Editing a nanobody against a bacterial YlxR domain-containing protein

The target, a bacterial YlxR domain-containing protein: MGAEQRQIPARTCVLCRNRRQKDVLFRIVRTPEGDIVFDKTGKLNGRGAYVCRDDGCWDDDVYRGKLQAALKIEIDDSTFKLLYRSINSVIDE

The starting nanobody, numbered sequentially along its chain: DVQLVESGGGLVQPGGSLRLSCAASESNLSLYNMAWYRQGPGEQRELVAVILIYDVTDYADSVKGRFTISRDNAKNMVYLLMSNLRPEDTAVYYCNRYSGGPWGQGTQVTVSS

Predicted complex (target, then binder):
């Protein structure tokens, strides 16, 4: 059972730097069109970064700066909060 | 650049409703975070509402509970339903990408008794 299934790859949350299995991480993408969006399908083109949903990762301007660096684009506080809400809305579905 | 045309504005009495439309002919709006902005006389343009890819929404405090942003990806349209309109909602309304882009002509909304 476990040995016959693929191990879920681990990735590092760019916000808190903790390494987690990918299935508990969320891909944030800067699309080629310049939009920043939660990529819930995993199929959007663009520069991506993985984040966890931990409230501590989303409450701090230092962490917003880390996402900006990872995506190489300015992210204002409103956008950062909207990203968190979009991740949470998928979980509620 | 995304070419956008706003429509649906007009003159309405306080307490009335309007639905604004935002159309694109050559761009797939489902690929973008979209927003409505407004600019009143002598004022700076301000964000009114935003809808993200996958339809998460947010609003300026001044319109929360009265305005609803939506999109119909099959029709390639974004809408702003405005209810319980007030004189201070008088402005030219623009749609644009939330990330920015060229501004269209907008659509005038005038709320006056």
């Amino acid at each position: 059972m476990g040995a016959e299934q693929r191990q879920i790859p681990a990735r590092t949350c760019v916000l808190c730097r903790n390494r987690r299995q990918k299935d508990v991480l969320f891909r944030i993408v800067r699309t080629p069109e310049g939009d920043i969006v939660f990529d819930k399908t995993g199929k959007l083109n663009g520069r991506g970064a993985y984040v966890c949903r931990d409230d501590g990762c989303w409450d701090d301007d230092v962490y917003r700066g880390k996402l900006q660096a990872a995506l190489k684009i300015e992210i204002d506080d409103s956008t950062f909060k909207l990203l968190y809400r979009s991740i949470n809305s998928v979980i509620d579905e | 650049d995304v070419q956008l045309v706003e429509s649906g504005g007009g003159l309405v009495q306080p307490g009335g409703s309007l639905r604004l439309s935002c159309a694109a002919s050559e761009s797939n709006l489902s690929l973008y975070n979209m927003a409505w902005y407004r600019q009143g006389p002598g004022e700076q343009r301000e964000l009114v509402a935003v809808i993200l890819i996958y339809d998460v929404t947010d609003y300026a405090d001044s319109v929360k509970g009265r305005f609803t942003i939506s999109r119909d990806n099959a029709k390639n349209m974004v809408y702003l339903l405005m209810s319980n309109l007030r004189p201070e909602d008088t402005a030219v309304y623009y749609c644009n990408r939330y990330s920015g882009g060229p501004w269209g002509q907008g659509t005038q909304v005038t709320v006056s008794s």

All structures and outcomes here come from computed predictions, and none has been confirmed by experiment.

1. Q: What does L52S, a change from leucine to a small polar side chain in the binder's CDR2, do to the complex? A: It is predicted to be neutral, so the starting design is retained. Serine still touches target L82, as leucine does, and adds a hydrogen bond to target S86. Elsewhere, binder Y54 gains contacts while binder R97 loses its bond to the backbone of target E33. These gains may roughly offset the lost bond and hydrophobic surface.

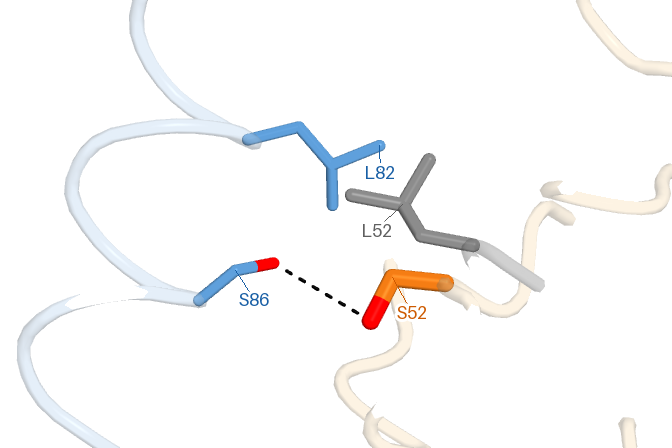
L52S beside target L82 and S86, with the old side chain in gray, the new one in orange and target residues in blue. These views use one predicted model apiece and draw its polar contacts as dashes; the discussion ignores those that don't recur across predictions.

2. Q: How does Y32L, which trades an aromatic ring for leucine in CDR1, fare? A: The modelled interaction gets stronger, and this candidate becomes the best design so far. Tyrosine rests against target E33, whereas leucine meets target D35 and V37 on a strand. Binder Y54 also gains hydrogen bonds to the backbone of target F38 and K40, and touches target V90. Pairing leucine with the nonpolar V37 may help, although the changes extend beyond the edited site.

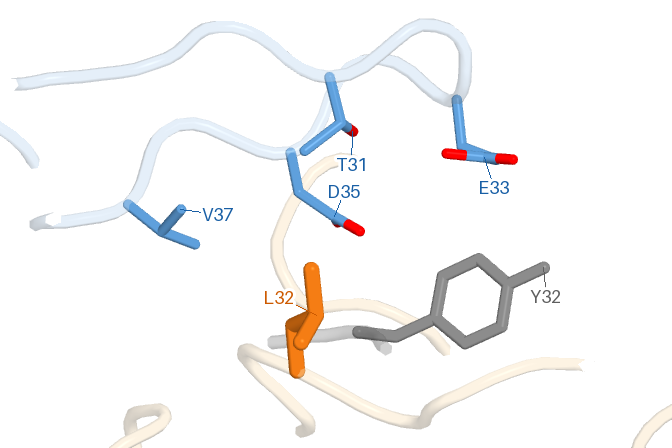
Y32L with target T31, E33, D35 and V37.

3. Q: What follows from N33F + Y54Q, adding a ring in CDR1 and removing one in CDR2? A: The pair is predicted to destabilize the complex greatly and is dropped. Beforehand, binder N33 hydrogen-bonds to the backbone of target I36, and binder Y54 to that of target F38 and K40. The candidate cannot be placed reliably on the target, so its contacts are unknown. A phenylalanine side chain cannot supply asparagine's hydrogen bond, but this comparison does not separate the two edits.

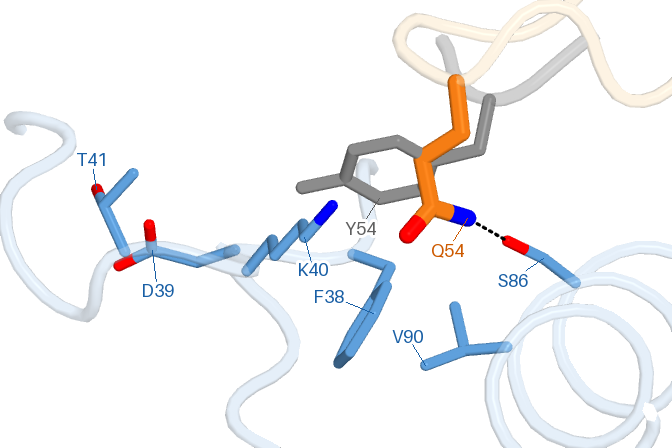
Y54Q with target F38, D39, K40, T41, S86 and V90.

4. Q: What is the effect of V56F, which enlarges a hydrophobic side chain in CDR2? A: It is predicted to stabilize the complex and is carried forward with Y32L. Valine reaches only R85 and S86 on a target helix, while phenylalanine also covers L82 and S89. The broad ring probably helps by lying across successive turns of that helix. Contacts shift elsewhere too: binder N33 gains a backbone hydrogen bond to target D35, binder L32 exchanges target D35 for E33, and binder Y54 leaves target F38.

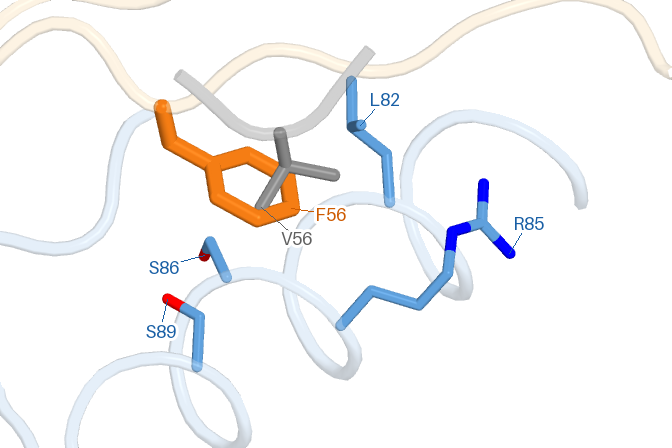
V56F with target L82, R85, S86 and S89.

5. Q: Does shortening a CDR1 side chain with L31V matter? A: The candidate scores level with the best design so far and is not adopted. Leucine and valine both merely graze target D35, so there seems to be little interaction here to lose.

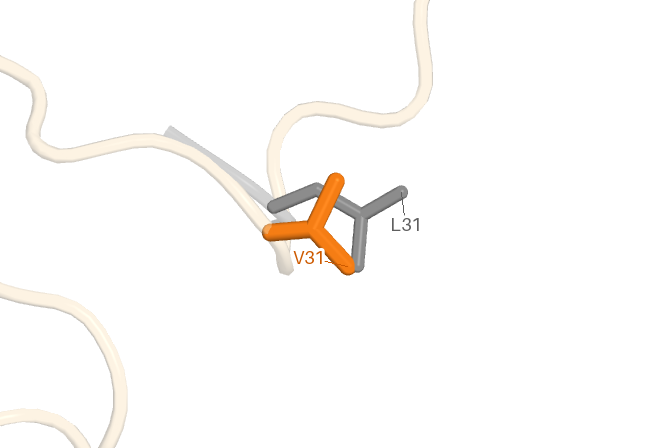
L31V, with no target residue near enough to be drawn.

6. Q: How does the complex respond to F56L, an aromatic-to-aliphatic edit in CDR2? A: The modelled interaction gets much weaker, and F56 stays. The ring spans target L82, R85, S86 and S89, whereas the leucine candidate has no dependable docked arrangement. Hydrophobicity alone appears insufficient here. Since the smaller valine supports an interface in earlier designs, shape probably matters as well as size.

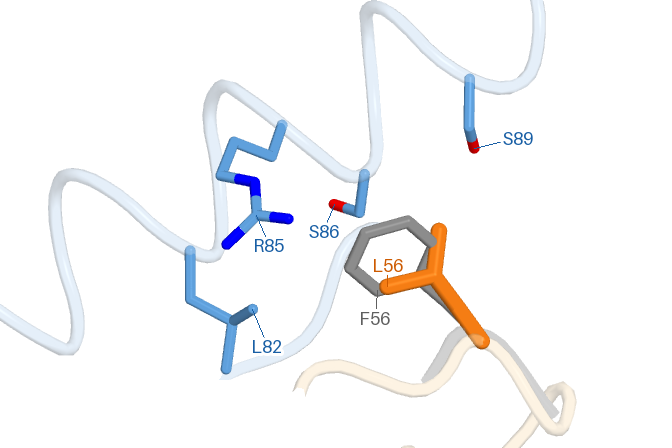
F56L with target L82, R85, S86 and S89.

7. Q: What happens when F56P puts proline at the same position? A: The edit is predicted to be strongly deleterious and is discarded. Of the target helix residues under the ring, proline touches only S86. Binder Y54 also loses its hydrogen bond to target D39, and binder Y98 loses its hold on target T79. Reduced coverage of the helix, perhaps compounded by proline's constrained backbone, seems to disturb the wider interface.

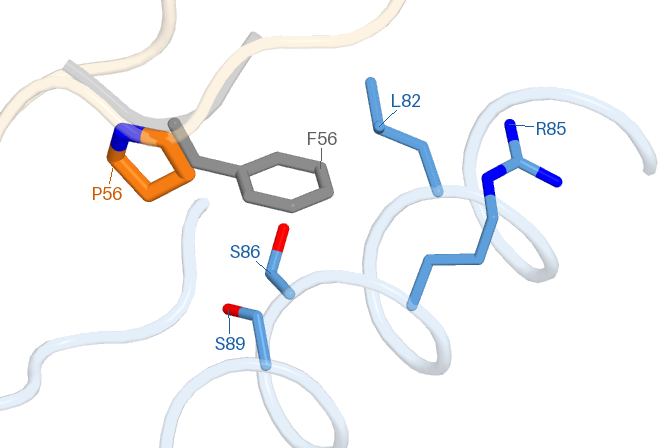
F56P with target L82, R85, S86 and S89.

8. Q: How does Y98S, which keeps a hydroxyl but removes a ring in CDR3, compare? A: It scores below the best design so far, so Y98 remains. Tyrosine hydrogen-bonds to target T79 and lies against T79 and L82, while serine makes no lasting contact. The neighbouring binder S99 also loses its bond to target D35. The ring likely provides both a packing surface and the reach that delivers the hydroxyl to its partner.

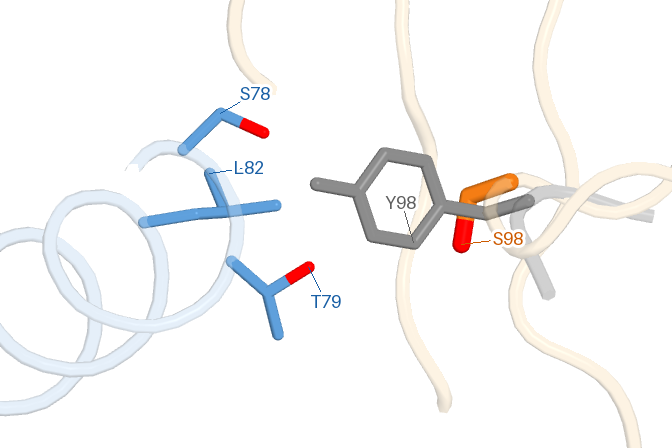
Y98S with target S78, T79 and L82.

9. Q: What does Y98R, with its long, positively charged side chain, do at that site? A: It is predicted to destabilize the complex severely and is set aside. Arginine forms a hydrogen bond to target S78 but gives up tyrosine's contacts with target T79 and L82. A new polar contact apparently cannot replace the ring's fit against this helix.

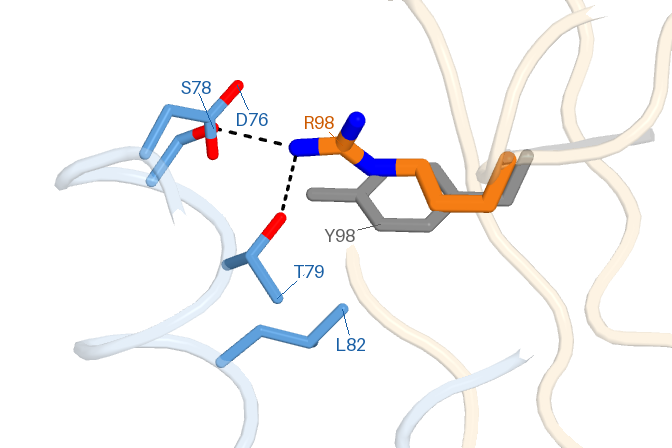
Y98R with target D76, S78, T79 and L82.

10. Q: What comes of L52I, an exchange of isomers in CDR2? A: The modelled interaction weakens, and leucine is kept. Leucine here touches both V37 on the target strand and L82 on the target helix, whereas isoleucine touches L82 and S86. Binder L32 loses contact with target E33, and hydrogen bonds from binder N33 to target D35 and binder Y54 to target D39 disappear. Because serine is tolerated in the starting design, the cost may come from branching next to the backbone more than from a strict need for leucine.

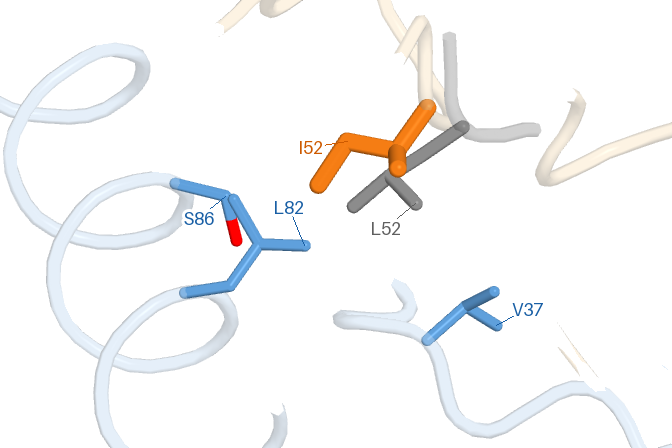
L52I with target V37, L82 and S86.

11. Q: How does F56L + S99K, pairing leucine in CDR2 with lysine in CDR3, fare? A: It scores far below the best design so far, and neither edit is kept. Leucine touches only target S86. Lysine exchanges serine's bond to target D35 for a salt bridge with target D76 and a hydrogen bond to target S78. F56L is already very costly alone and could account for the result. The lysine does not rescue it, and its own effect is unresolved.

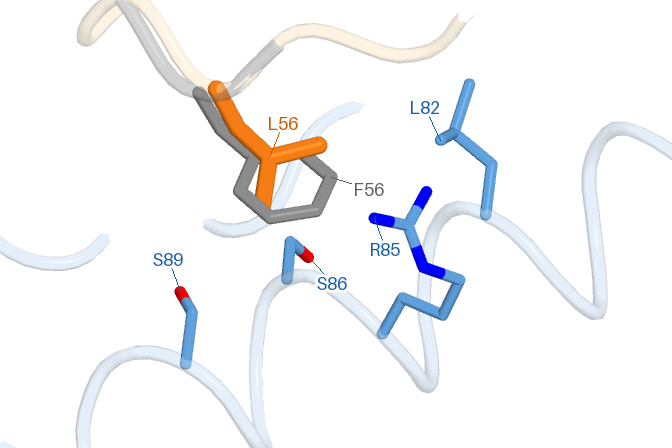
The F56L edit beside target L82, R85, S86 and S89.

12. Q: What is the result of F56S + Y98N, placing small polar residues in CDR2 and CDR3? A: The combination is predicted to be highly deleterious and is not retained. It removes both rings that meet target L82, along with the hydroxyl that bonds to target T79. No trustworthy arrangement emerges from which to read new contacts. The loss agrees with earlier edits at both positions but cannot be divided between them.

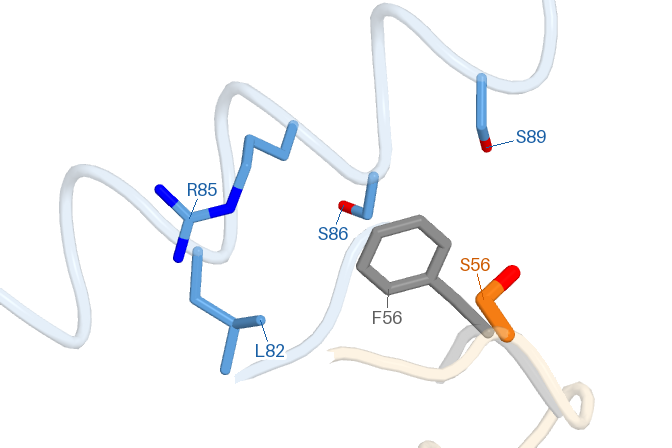
F56S laid onto the earlier design's pose, with target L82, R85, S86 and S89.

13. Q: What does removing a positive charge from CDR3 with R97S do? A: It is predicted to destabilize the complex, so R97 stays. Arginine forms a salt bridge with target D35 and lies against target E33, hydrogen-bonding to its backbone. Serine only brushes D35. This acidic patch probably favors arginine for both its charge and its reach.

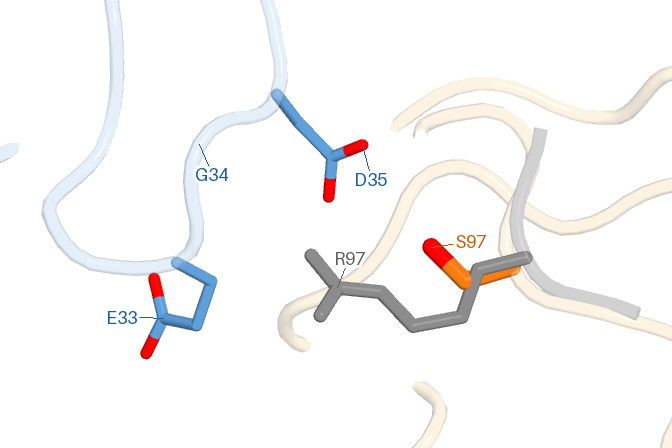
R97S with target E33, G34 and D35.

14. Q: What follows from L31K + Y54F, adding a charge in CDR1 and removing a hydroxyl in CDR2? A: The pair is predicted to be beneficial, and both edits join the best design so far. Lysine, like leucine, hardly reaches target D35. Phenylalanine keeps tyrosine's packing against target D39, K40, T41 and L44 but loses the hydrogen bonds to D39 and T41. These contacts do not explain the gain, and neither edit can be credited alone.

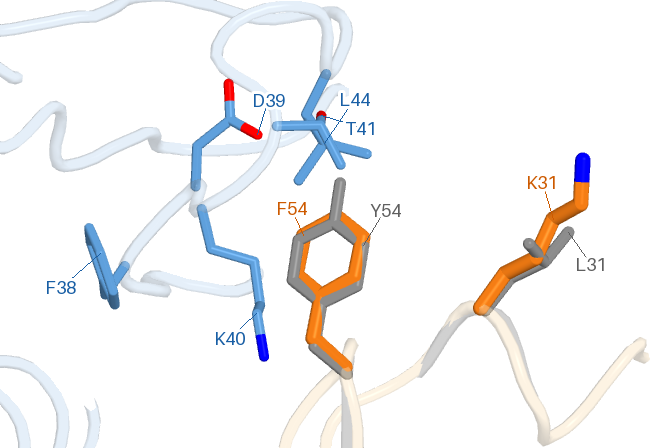
L31K + Y54F with target F38, D39, K40, T41 and L44.

15. Q: How does the complex respond to S30G + F54G, which puts glycine into CDR1 and CDR2? A: The modelled interaction is about unchanged, and the edits are not carried forward. Binder position 30 has no persistent contact either way. Glycine at 54 gives up the packing against target D39, K40, T41 and L44, while binder I53 gains contact with L44. That neighbour may compensate, or the ring may contribute less than its contacts suggest.

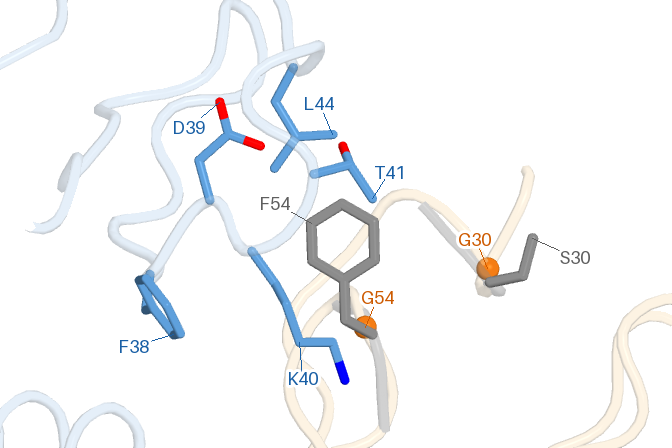
S30G + F54G with target F38, D39, K40, T41 and L44.

16. Q: What is the effect of N33Y, a change from amide to phenol in CDR1? A: The candidate scores far below the best design so far, and N33 is retained. Asparagine hydrogen-bonds to the backbone of target I36, while its own backbone bonds to target D35. With tyrosine, the binder's placement is too uncertain to assign contacts. A bulky ring probably cannot reproduce this close fit to the strand, which would also agree with the candidate containing N33F.

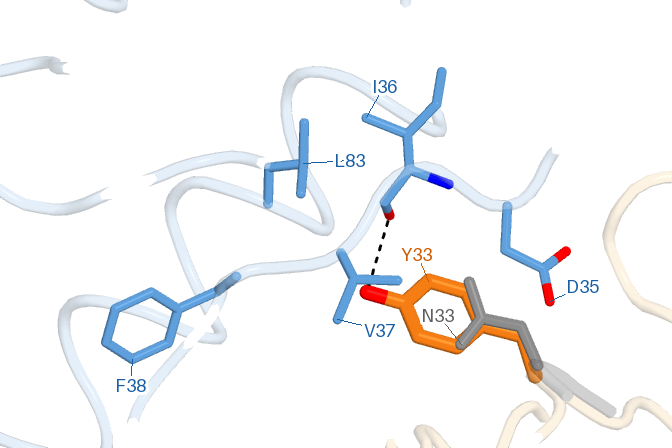
N33Y with target D35, I36, V37, F38 and L83.

17. Q: What happens with L32P, which introduces proline one position earlier in CDR1? A: The modelled interaction becomes far weaker, so L32 stays. Leucine rests against target E33, and the proline candidate yields no reliable complex. Since both tyrosine and leucine support an interface, proline may be distorting the backbone that positions the adjacent binder N33.

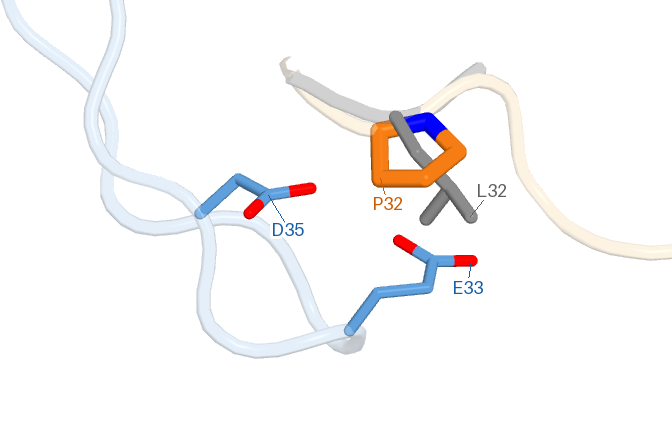
L32P laid onto the earlier design's pose, with target E33 and D35.

18. Q: How does F54Q, replacing a CDR2 ring with a flexible amide, compare? A: It is predicted to be neutral, and F54 remains. Glutamine hydrogen-bonds to target D39, T41 and the backbone of K40, and touches D39 and L44. Binder I53 again picks up target L44. This target loop seems to accept varied partners. That tolerance also points to N33F as the likelier cause of the loss in candidate 3, though the surrounding sequence differs.

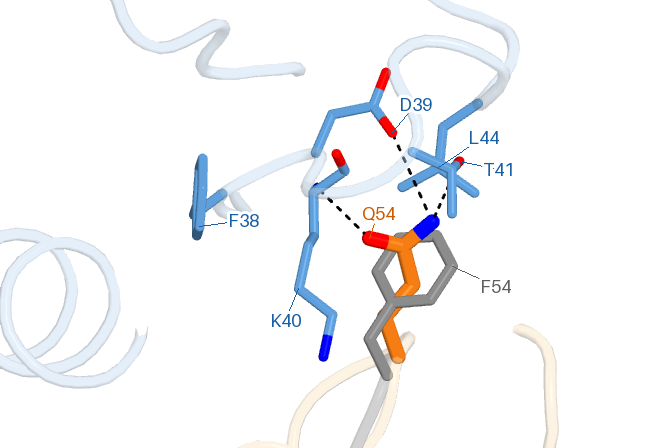
F54Q with target F38, D39, K40, T41 and L44.

19. Q: What comes of K31R + D58R, placing arginine in both CDR1 and CDR2? A: The pair is predicted to destabilize the complex greatly and is dropped. Binder K31 only skims target D35, whereas binder D58 touches target L82 and forms a salt bridge with target R85. The new contacts cannot be modelled with confidence. Reversing the charge opposite R85 is the more plausible cause, although neither edit is tested alone.

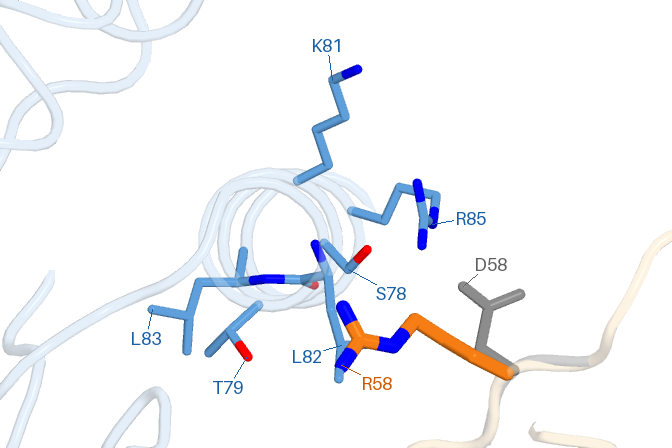
D58R laid onto the earlier design's pose, with target S78, T79, K81, L82, L83 and R85.

The best design overall is candidate 14, which carries L31K + Y32L + Y54F + V56F. It scores far above the starting nanobody, and its interface is predicted with confidence.

Its sequence: DVQLVESGGGLVQPGGSLRLSCAASESNLSKLNMAWYRQGPGEQRELVAVILIFDFTDYADSVKGRFTISRDNAKNMVYLLMSNLRPEDTAVYYCNRYSGGPWGQGTQVTVSS

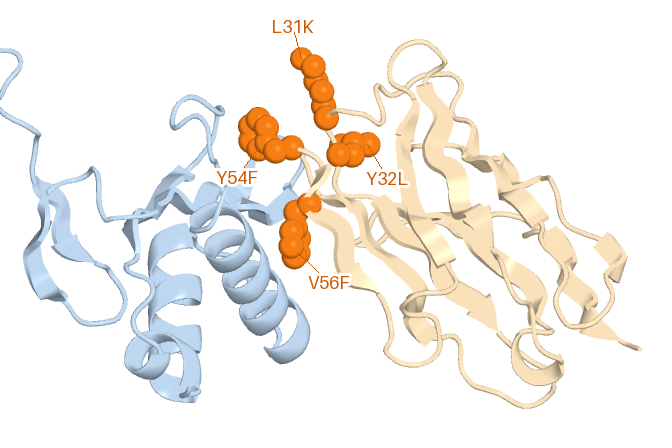
The whole final complex, with the target in pale blue, the binder in pale orange and side chains that differ from the start as orange spheres.

The predictions favor a binder that covers the target helix from T79 to S89 with aromatic side chains. Phenylalanine at binder position 56 spans target L82, R85, S86 and S89, while tyrosine at 98 meets L82 and hydrogen-bonds to T79. Binder V50 and L52 add hydrophobic packing around target L82, and the acidic binder D58 pairs with target R85.

Along target E33 to V37, the favored contacts are largely polar. They come from a compact asparagine at binder position 33 that bonds to the strand, an arginine at 97 that pairs with target D35, and a serine at 99 that bonds to the same residue. Leucine is preferred to tyrosine at binder position 32. Positions 30, 31 and 54 appear more permissive, even though 54 can lie against much of a target loop.

The predictions argue against removing the rings at binder positions 56 and 98, putting a bulky ring at 33, proline at 32 or isoleucine at 52, and shortening R97 to serine. A positive charge at 58 is probably also best avoided, though that evidence comes only from a paired edit.